The target was an Ig-like domain-containing protein from Sauria, possibly a single domain of a longer chain, and the binder was a 116-residue nanobody (VHH).

Target sequence: MGACRAGVVEVQRSVTAVLGQDVVLPCRYRAQEQEHVVQVTWLKRGPAGSSAEVAVLNREHGEHVQEPYAGRVMRREGGPLEDGAIVLRNAVQGDEGDYECHLITFPMGSFEGRLTLKVLGECRGRG

Starting nanobody sequence: EVQLVESGGGLVQAGGSLRLFCAASGFTVSNAIMAWLRQAPGKRREWVALILGGTTTYYADSVKDRFTISRDNAKNTVSLQMNSLKPEDTAIYFCARILYATNMLWGQGTQVTVSS

Modelled complex:
Amino acid sequence: MGACRAGVVEVQRSVTAVLGQDVVLPCRYRAQEQEHVVQVTWLKRGPAGSSAEVAVLNREHGEHVQEPYAGRVMRREGGPLEDGAIVLRNAVQGDEGDYECHLITFPMGSFEGRLTLKVLGECRGRG
Amino acid sequence: EVQLVESGGGLVQAGGSLRLFCAASGFTVSNAIMAWLRQAPGKRREWVALILGGTTTYYADSVKDRFTISRDNAKNTVSLQMNSLKPEDTAIYFCARILYATNMLWGQGTQVTVSS
């Protein structure tokens, strides 16, 4: 979350990608002692409030990436799932939209991060 | 439809043991994140044990070394072996399937009462 001290309303994060380039979709959980993130699920919101699974990062089973994203999505870093950020490679216009990361922790806790991905044309469109 | 049915609860003396069972239908437990939770009267539901889709398990500190979660893929069940029971373990115990943070399904629960 951003620097909002009031803390009552979640702040939506905006991420900008350049068409054809890689972009990081961040999702970080600051775990306390004895807390573990056991799974991170990335969803993209679709039409009429539907949600489509993009990727599941599971502590035991690793990464599972859904077919439209196969080969284009990977974890940014290895290691603990407290850093659940993913890299979306070779951004296309269709990637634009709202994404959610859902974390399952032990002891039980839940965290839902949201971000909006904007996809812009190349800055070098002059050349 | 997806359904979880807990069983095996009952009345047991402190220091005793009890084994809970959770029968799943409508999905396969072998690839699911499964958990046991409990709720004592007037308290919030709390996590007790978690098993990932393979063999990795997690336990609340209050039950560590006394409780064991396990999965039987052939019977499509999850169980909770509870040893050295204490009156503080008295609660309704729920089996749960977890898809992601906001999508969790659980059954109606089974009562465990530990008398001193």
């Amino acid at each position: 979350m951003g620097a909002c001290r009031a803390g009552v309303v979640e702040v939506q994060r905006s991420v900008t990608a350049v068409l054809g380039q890689d972009v990081v979709l961040p999702c970080r959980y600051r775990a306390q002692e004895q807390e573990h993130v056991v799974q991170v699920t990335w969803l993209k919101r679709g039409p009429a409030g539907s949600s489509a699974e993009v990727a599941v990062l599971n502590r035991e089973h690793g990464e599972h990436v859904q077919e439209p994203y196969a080969g284009r999505v990977m974890r940014r870093e290895g290691g603990p799932l407290e850093d659940g950020a993913i890299v979306l490679r070779n951004a296309v216009q269709g990637d634009e939209g709202d994404y959610e990361c859902h974390l399952i922790t032990f002891p039980m806790g839940s965290f839902e991060g949201r971000l909006t991905l904007k996809v812009l044309g190349e800055c070098r469109g002059r050349g | 439809e997806v359904q979880l049915v807990e069983s095996g609860g009952g009345l047991v003396q402190a220091g005793g043991s009890l084994r809970l069972f959770c029968a799943a239908s409508g999905f396969t437990v072998s690839n699911a994140i499964m958990a046991w939770l409990r709720q004592a009267p007037g308290k919030r539901r709390e996590w007790v044990a978690l098993i990932l889709g393979g063999t990795t398990t997690y336990y609340a500190d209050s039950v560590k070394d006394r409780f064991t979660i396990s999965r039987d893929n052939a019977k499509n069940t999850v169980s909770l072996q509870m040893n050295s029971l204490k009156p503080e373990d008295t609660a309704i115990y729920f089996c749960a399937r977890i898809l992601y943070a906001t999508n969790m399904l659980w059954g109606q629960g089974t009562q465990v009462t530990v008398s001193s």

The site spanned the target's strands around Val38, Gln39, His102 and Phe106, along with the loops carrying Glu60 and Met108. Numbering runs sequentially along each chain and follows no antibody scheme. Nothing was tested at the bench, so every structure and every effect on binding is a model's prediction. Each trial made one substitution in the parent, the best design up to that point.

With Y58H in CDR2, the binder appeared to bind less tightly in the prediction. The parent's Tyr58 lay against target His36, Val38 and Phe106 and hydrogen-bonded to Arg59. The variant could not be placed reliably, so any explanation is tentative, but the smaller, more polar histidine may have covered this patch less well.

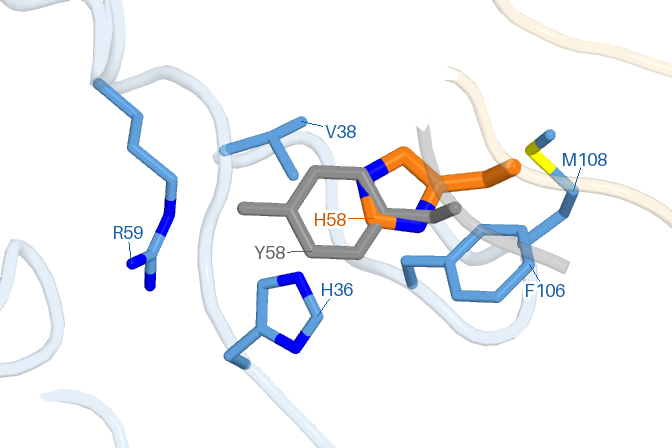
Y58H beside target His36, Val38, Arg59, Phe106 and Met108, with the old side chain in gray, the new one in orange and target residues in blue. Dashes in these pictures mark polar contacts in a single prediction; the discussion ignores those that don't recur across predictions.

Given M104I in CDR3, the variant was expected to surpass the parent by a wide margin. Met104 had only grazed target Met108, and Ile104 only grazed Ser110. Elsewhere, the binder's framework Trp47 gained packing against target Pro107, and the backbone of its Ala101 gained a hydrogen bond to His102. The benefit was probably indirect, with the stiffer, branched isoleucine helping to seat CDR3. This variant became the parent.

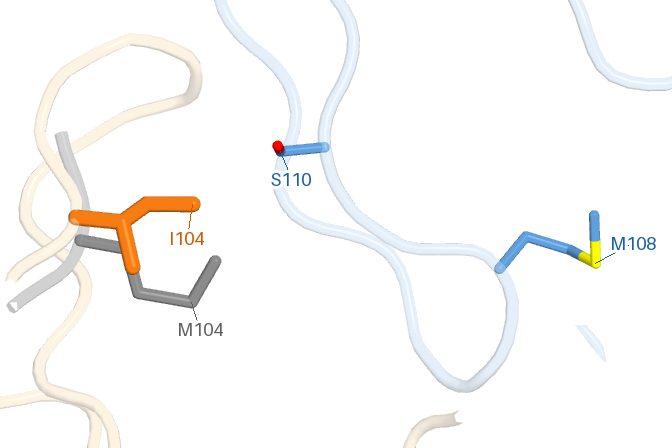
M104I with target Met108 and Ser110.

Carrying I98E in CDR3, the binder was predicted to attach less firmly. Glu98 kept the isoleucine's packing against target Ile104 and added a hydrogen bond to Ser110. However, binder Tyr100 lost its packing on His102, and Ala101 lost both its packing and its backbone hydrogen bond with Ser110. A charge beside a hydrophobic residue is costly to bury, and it may have displaced the loop.

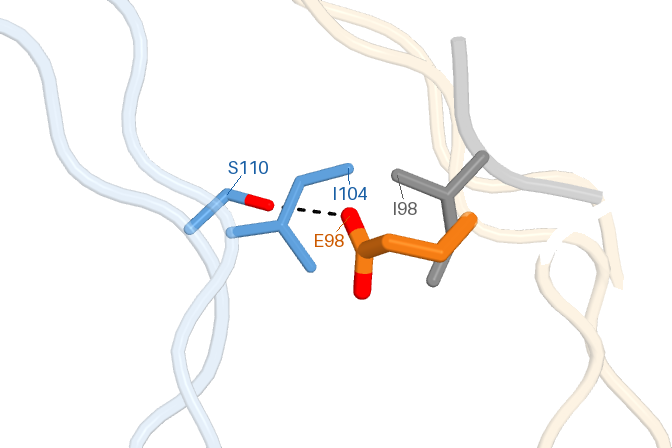
I98E with target Ile104 and Ser110.

L52H in CDR2 sent predicted binding sharply downward. Leu52 had rested on target Val38, Arg59 and Glu60, whereas His52 reached only Val38 and Glu60. The backbone hydrogen bonds from binder Gly54, Thr55 and Thr56 to Glu60 also disappeared. This suggested that leucine's shape held the CDR2 turn in position around the glutamate in a way that a flat, polar ring could not.

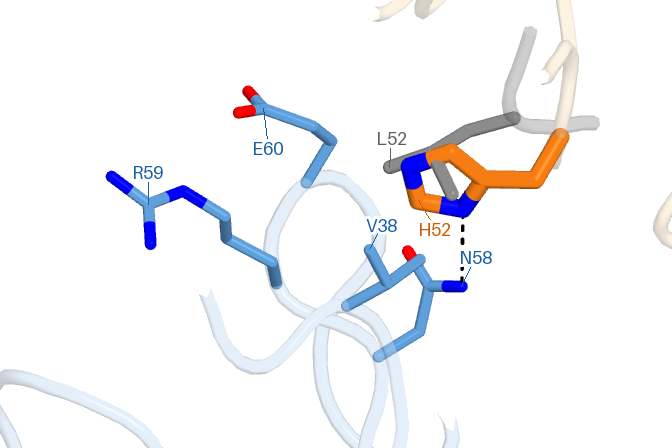
L52H with target Val38, Asn58, Arg59 and Glu60.

With G54N in CDR2, the modelled binder appeared to bind about as tightly as before. Asn54 kept the glycine's backbone hydrogen bond to target Glu60, and binder Leu52 picked up packing against Asn58. Since position 54 worked through its main chain, a small polar side chain apparently made little difference. The substitution was not kept.

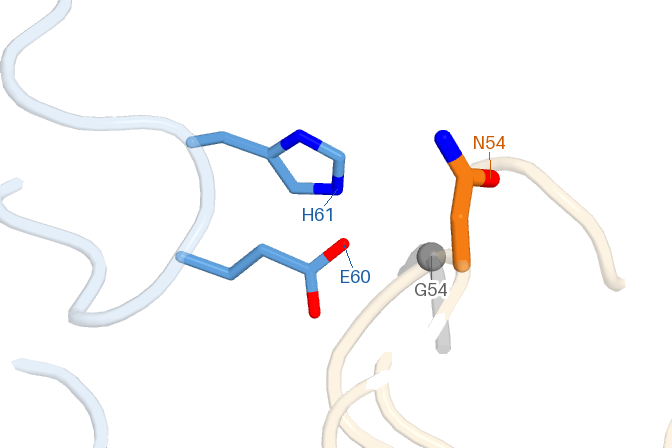
G54N with target Glu60 and His61.

Given L50N in CDR2, the variant was expected to fall far short of the parent. Leu50 had packed against target Phe106, and the asparagine variant yielded no dependable pose from which to read new contacts. Asparagine is close to leucine in size, but its amide needs hydrogen-bond partners, so it was plausibly a poor match for this hydrophobic surface.

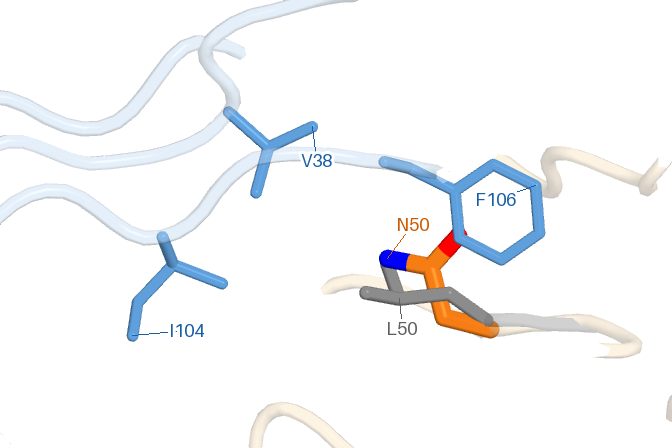
L50N, laid onto the earlier design's pose, with target Val38, Ile104 and Phe106.

Carrying L50I, the binder was predicted to attach less firmly. Ile50 still packed on target Phe106, although binder Ala101 lost its backbone hydrogen bond to Ser110. The contacts explained little of the decline. Isoleucine is about as hydrophobic as leucine but branches closer to the backbone, which suggested that shape mattered here as well.

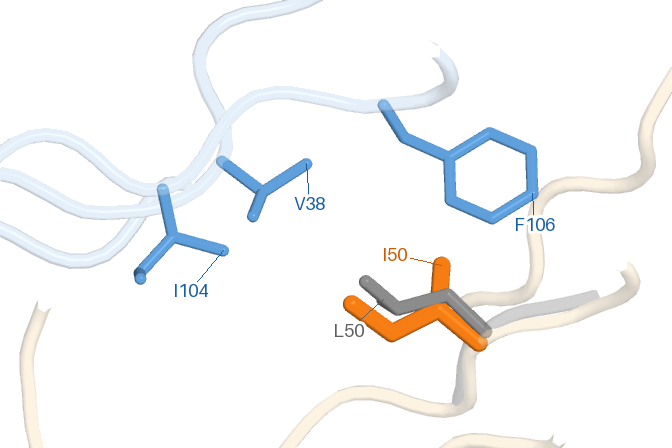
L50I with target Val38, Ile104 and Phe106.

Y58H, now made in the parent containing M104I, moved predicted binding steeply downward. This time there was a pose to inspect. His58 packed on target His36, Val38 and Phe106 as the tyrosine had, and hydrogen-bonded to His36 instead of Arg59. So similar a set of contacts hardly accounted for the large drop, though tyrosine's bigger ring may have filled the space more snugly.

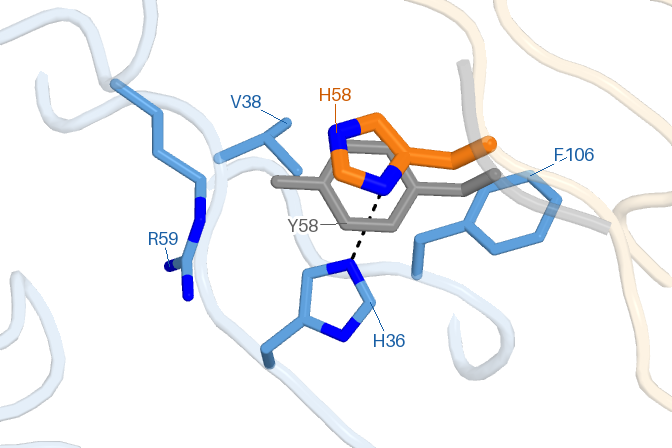
Y58H with target His36, Val38, Arg59 and Phe106.

With Y59F in CDR2, the binder appeared in the model to bind just about as tightly. Both the tyrosine and the phenylalanine merely brushed target Phe106, so the hydroxyl that was removed seemed to have contributed little. The parent kept Tyr59.

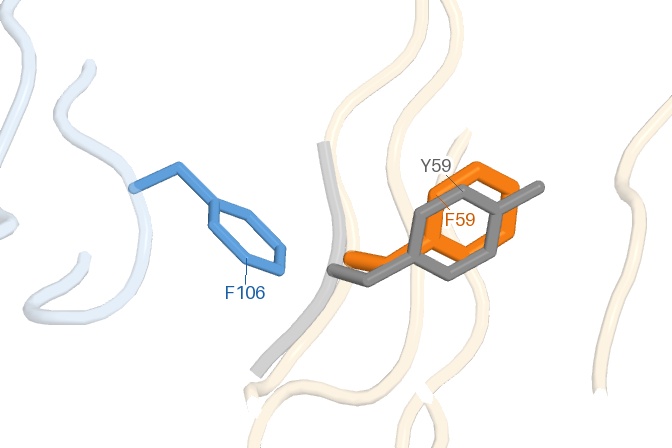
Y59F with target Phe106.

Given M34F in CDR1, the variant was expected to surpass the parent. Neither side chain made a lasting contact with the target, and binder Ala101 even lost its backbone hydrogen bond to Ser110, so the contacts did not explain the gain. This position usually faces a nanobody's core, where phenylalanine may have adjusted the support beneath the loops. The result also suggested that losing the Ser110 bond was not enough to explain the I98E and L50I outcomes. The new parent carried M34F and M104I.

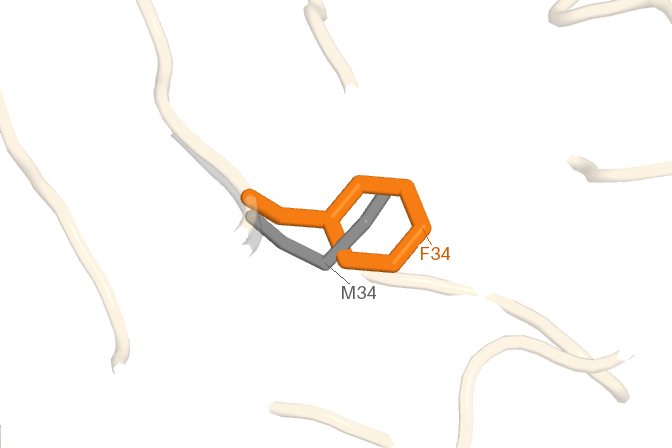
M34F, with no target residue near enough to be drawn.

Carrying Y100D in CDR3, the binder was predicted to attach less firmly. Tyr100 had stretched across target Thr41, Leu43 and His102, while Asp100 touched Thr41 and His102 but no longer Leu43. The short, charged side chain probably could not replace a broad ring lying on these strands.

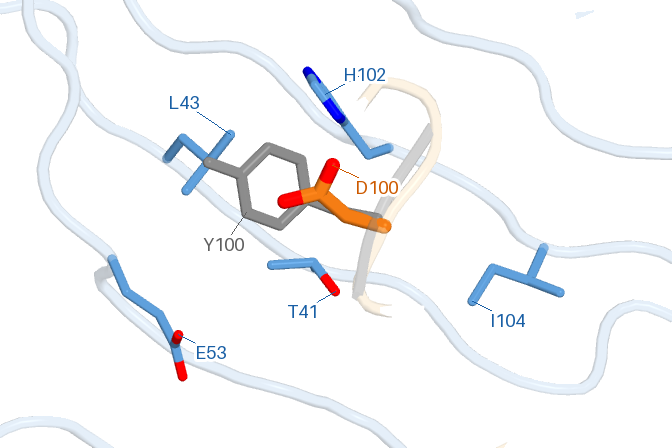
Y100D with target Thr41, Leu43, Glu53, His102 and Ile104.

L50V pushed predicted binding strongly downward. In this parent, Leu50 packed on both target Val38 and Phe106, but the shorter Val50 reached only Phe106. Binder Trp47 lost its packing on Pro107 and Gly109, and Gly53 lost a backbone hydrogen bond to Glu60, although Thr55 gained a bond to that glutamate. Underfilling the space at position 50 seemed to have unsettled the contacts on either side.

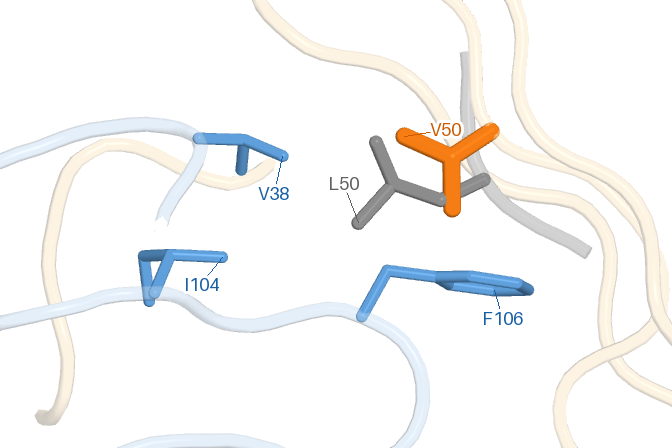
L50V with target Val38, Ile104 and Phe106.

With G54T, the binder's predicted hold on the target appeared essentially unchanged. Thr54 retained the backbone hydrogen bond to target Glu60 and added another bond to it. Binder Leu52 gained packing on Asn58, while Gly53 lost its backbone bond to Glu60. As with asparagine, the turn seemed to accommodate the side chain without net benefit, and Gly54 stayed.

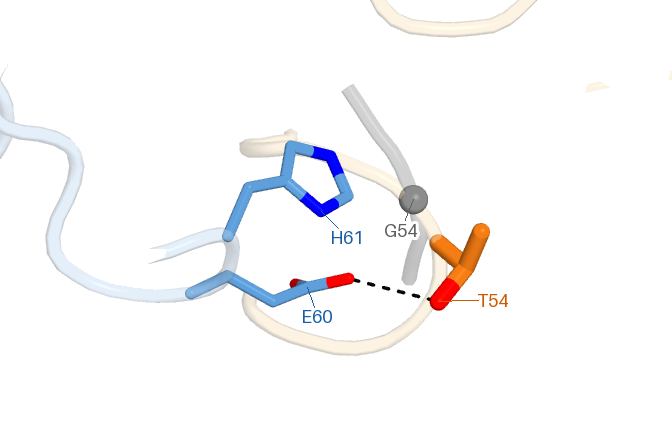
G54T with target Glu60 and His61.

Given L50F, the variant was expected to fall well below the parent in binding. Phe50 kept the leucine's contact with target Val38 but exchanged Phe106 for Met108. Binder Trp47 gained Met108 and lost Gly109, Tyr58 came away from His36, and Gly54 gained a backbone hydrogen bond to His61. The ring was probably too bulky and shifted its neighbors. Leucine had thus outperformed polar, shorter, differently branched and larger replacements.

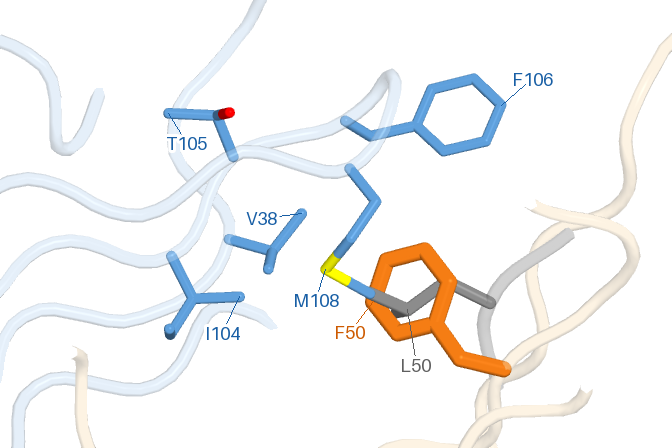
L50F with target Val38, Ile104, Thr105, Phe106 and Met108.

Carrying Y100V, the binder was predicted to attach less firmly. Like aspartate, valine kept target Thr41 and His102 but missed Leu43, and binder Leu99 also lost its backbone hydrogen bond to Gln39. Because a charged and a hydrophobic replacement both fared worse, tyrosine's size and reach were the likeliest common explanation.

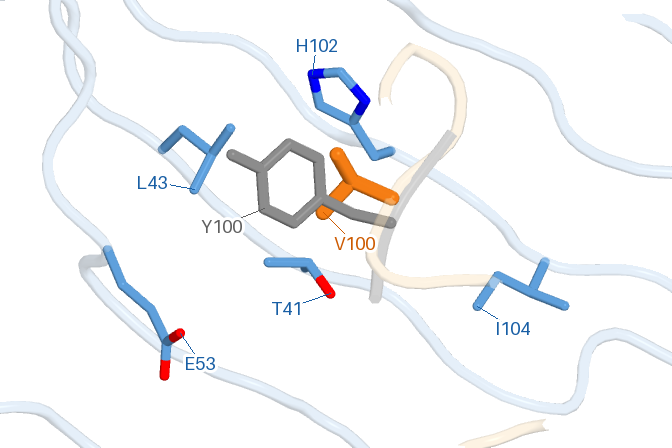
Y100V with target Thr41, Leu43, Glu53, His102 and Ile104.

Y58A drove predicted binding far downward. In this parent, Tyr58 packed on target His36, Val38 and Phe106 without the earlier hydrogen bond to Arg59. The alanine variant had no trustworthy pose, leaving its contacts unknown. Taken with the histidine results, the drop suggested that the large ring's packing was what this position chiefly supplied.

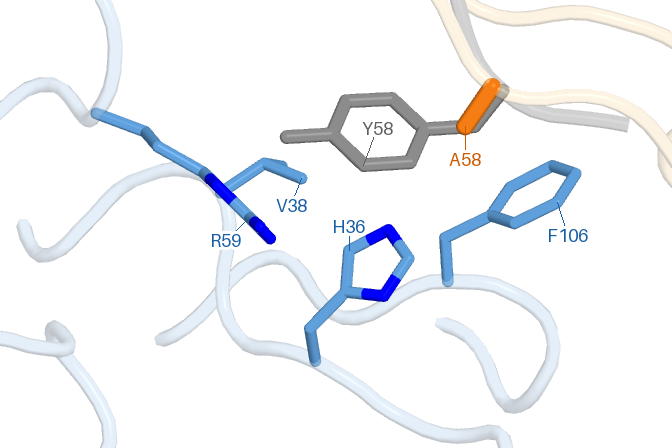
Y58A with target His36, Val38, Arg59 and Phe106.

The best design overall combined M34F and M104I. It was predicted to bind far better than the starting nanobody, and its interface was modelled with confidence.

Final nanobody sequence: EVQLVESGGGLVQAGGSLRLFCAASGFTVSNAIFAWLRQAPGKRREWVALILGGTTTYYADSVKDRFTISRDNAKNTVSLQMNSLKPEDTAIYFCARILYATNILWGQGTQVTVSS

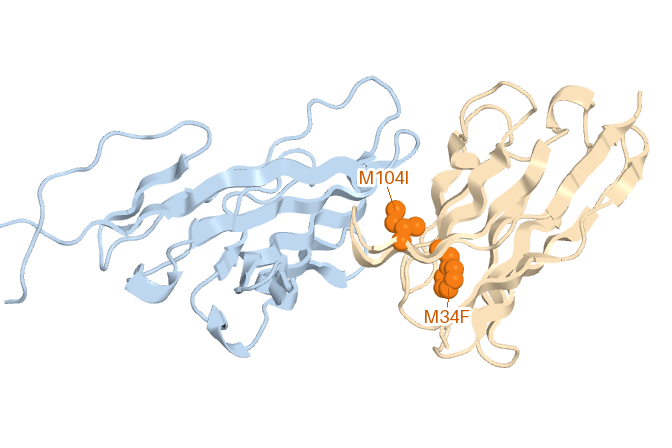
The whole final complex, with the target in pale blue, the binder in pale orange and the side chains that differ from the start as orange spheres.

The predictions favored a closely fitted hydrophobic surface over target Val38 and Phe106, made by binder Leu50 and Tyr58, with Trp47 alongside on Phe106, Pro107 and Gly109. They favored leucine at binder position 52, next to a CDR2 turn whose backbone hydrogen-bonded to target Glu60. In CDR3, they favored hydrophobic Ile98 against target Ile104 and the long aromatic Tyr100 across Thr41, Leu43 and His102, flanked by backbone bonds from Leu99 to Gln39 and from Ala101 to His102. Both gains came from residues with little or no target contact, the binder's Phe34 and Ile104, while position 54 tolerated small polar residues and position 59 tolerated phenylalanine. The predictions argued against resizing, rebranching or adding polarity to Leu50, putting histidine at position 52, shrinking Tyr58 or Tyr100, and placing an acidic residue at 98, even where the replacement offered a new hydrogen bond.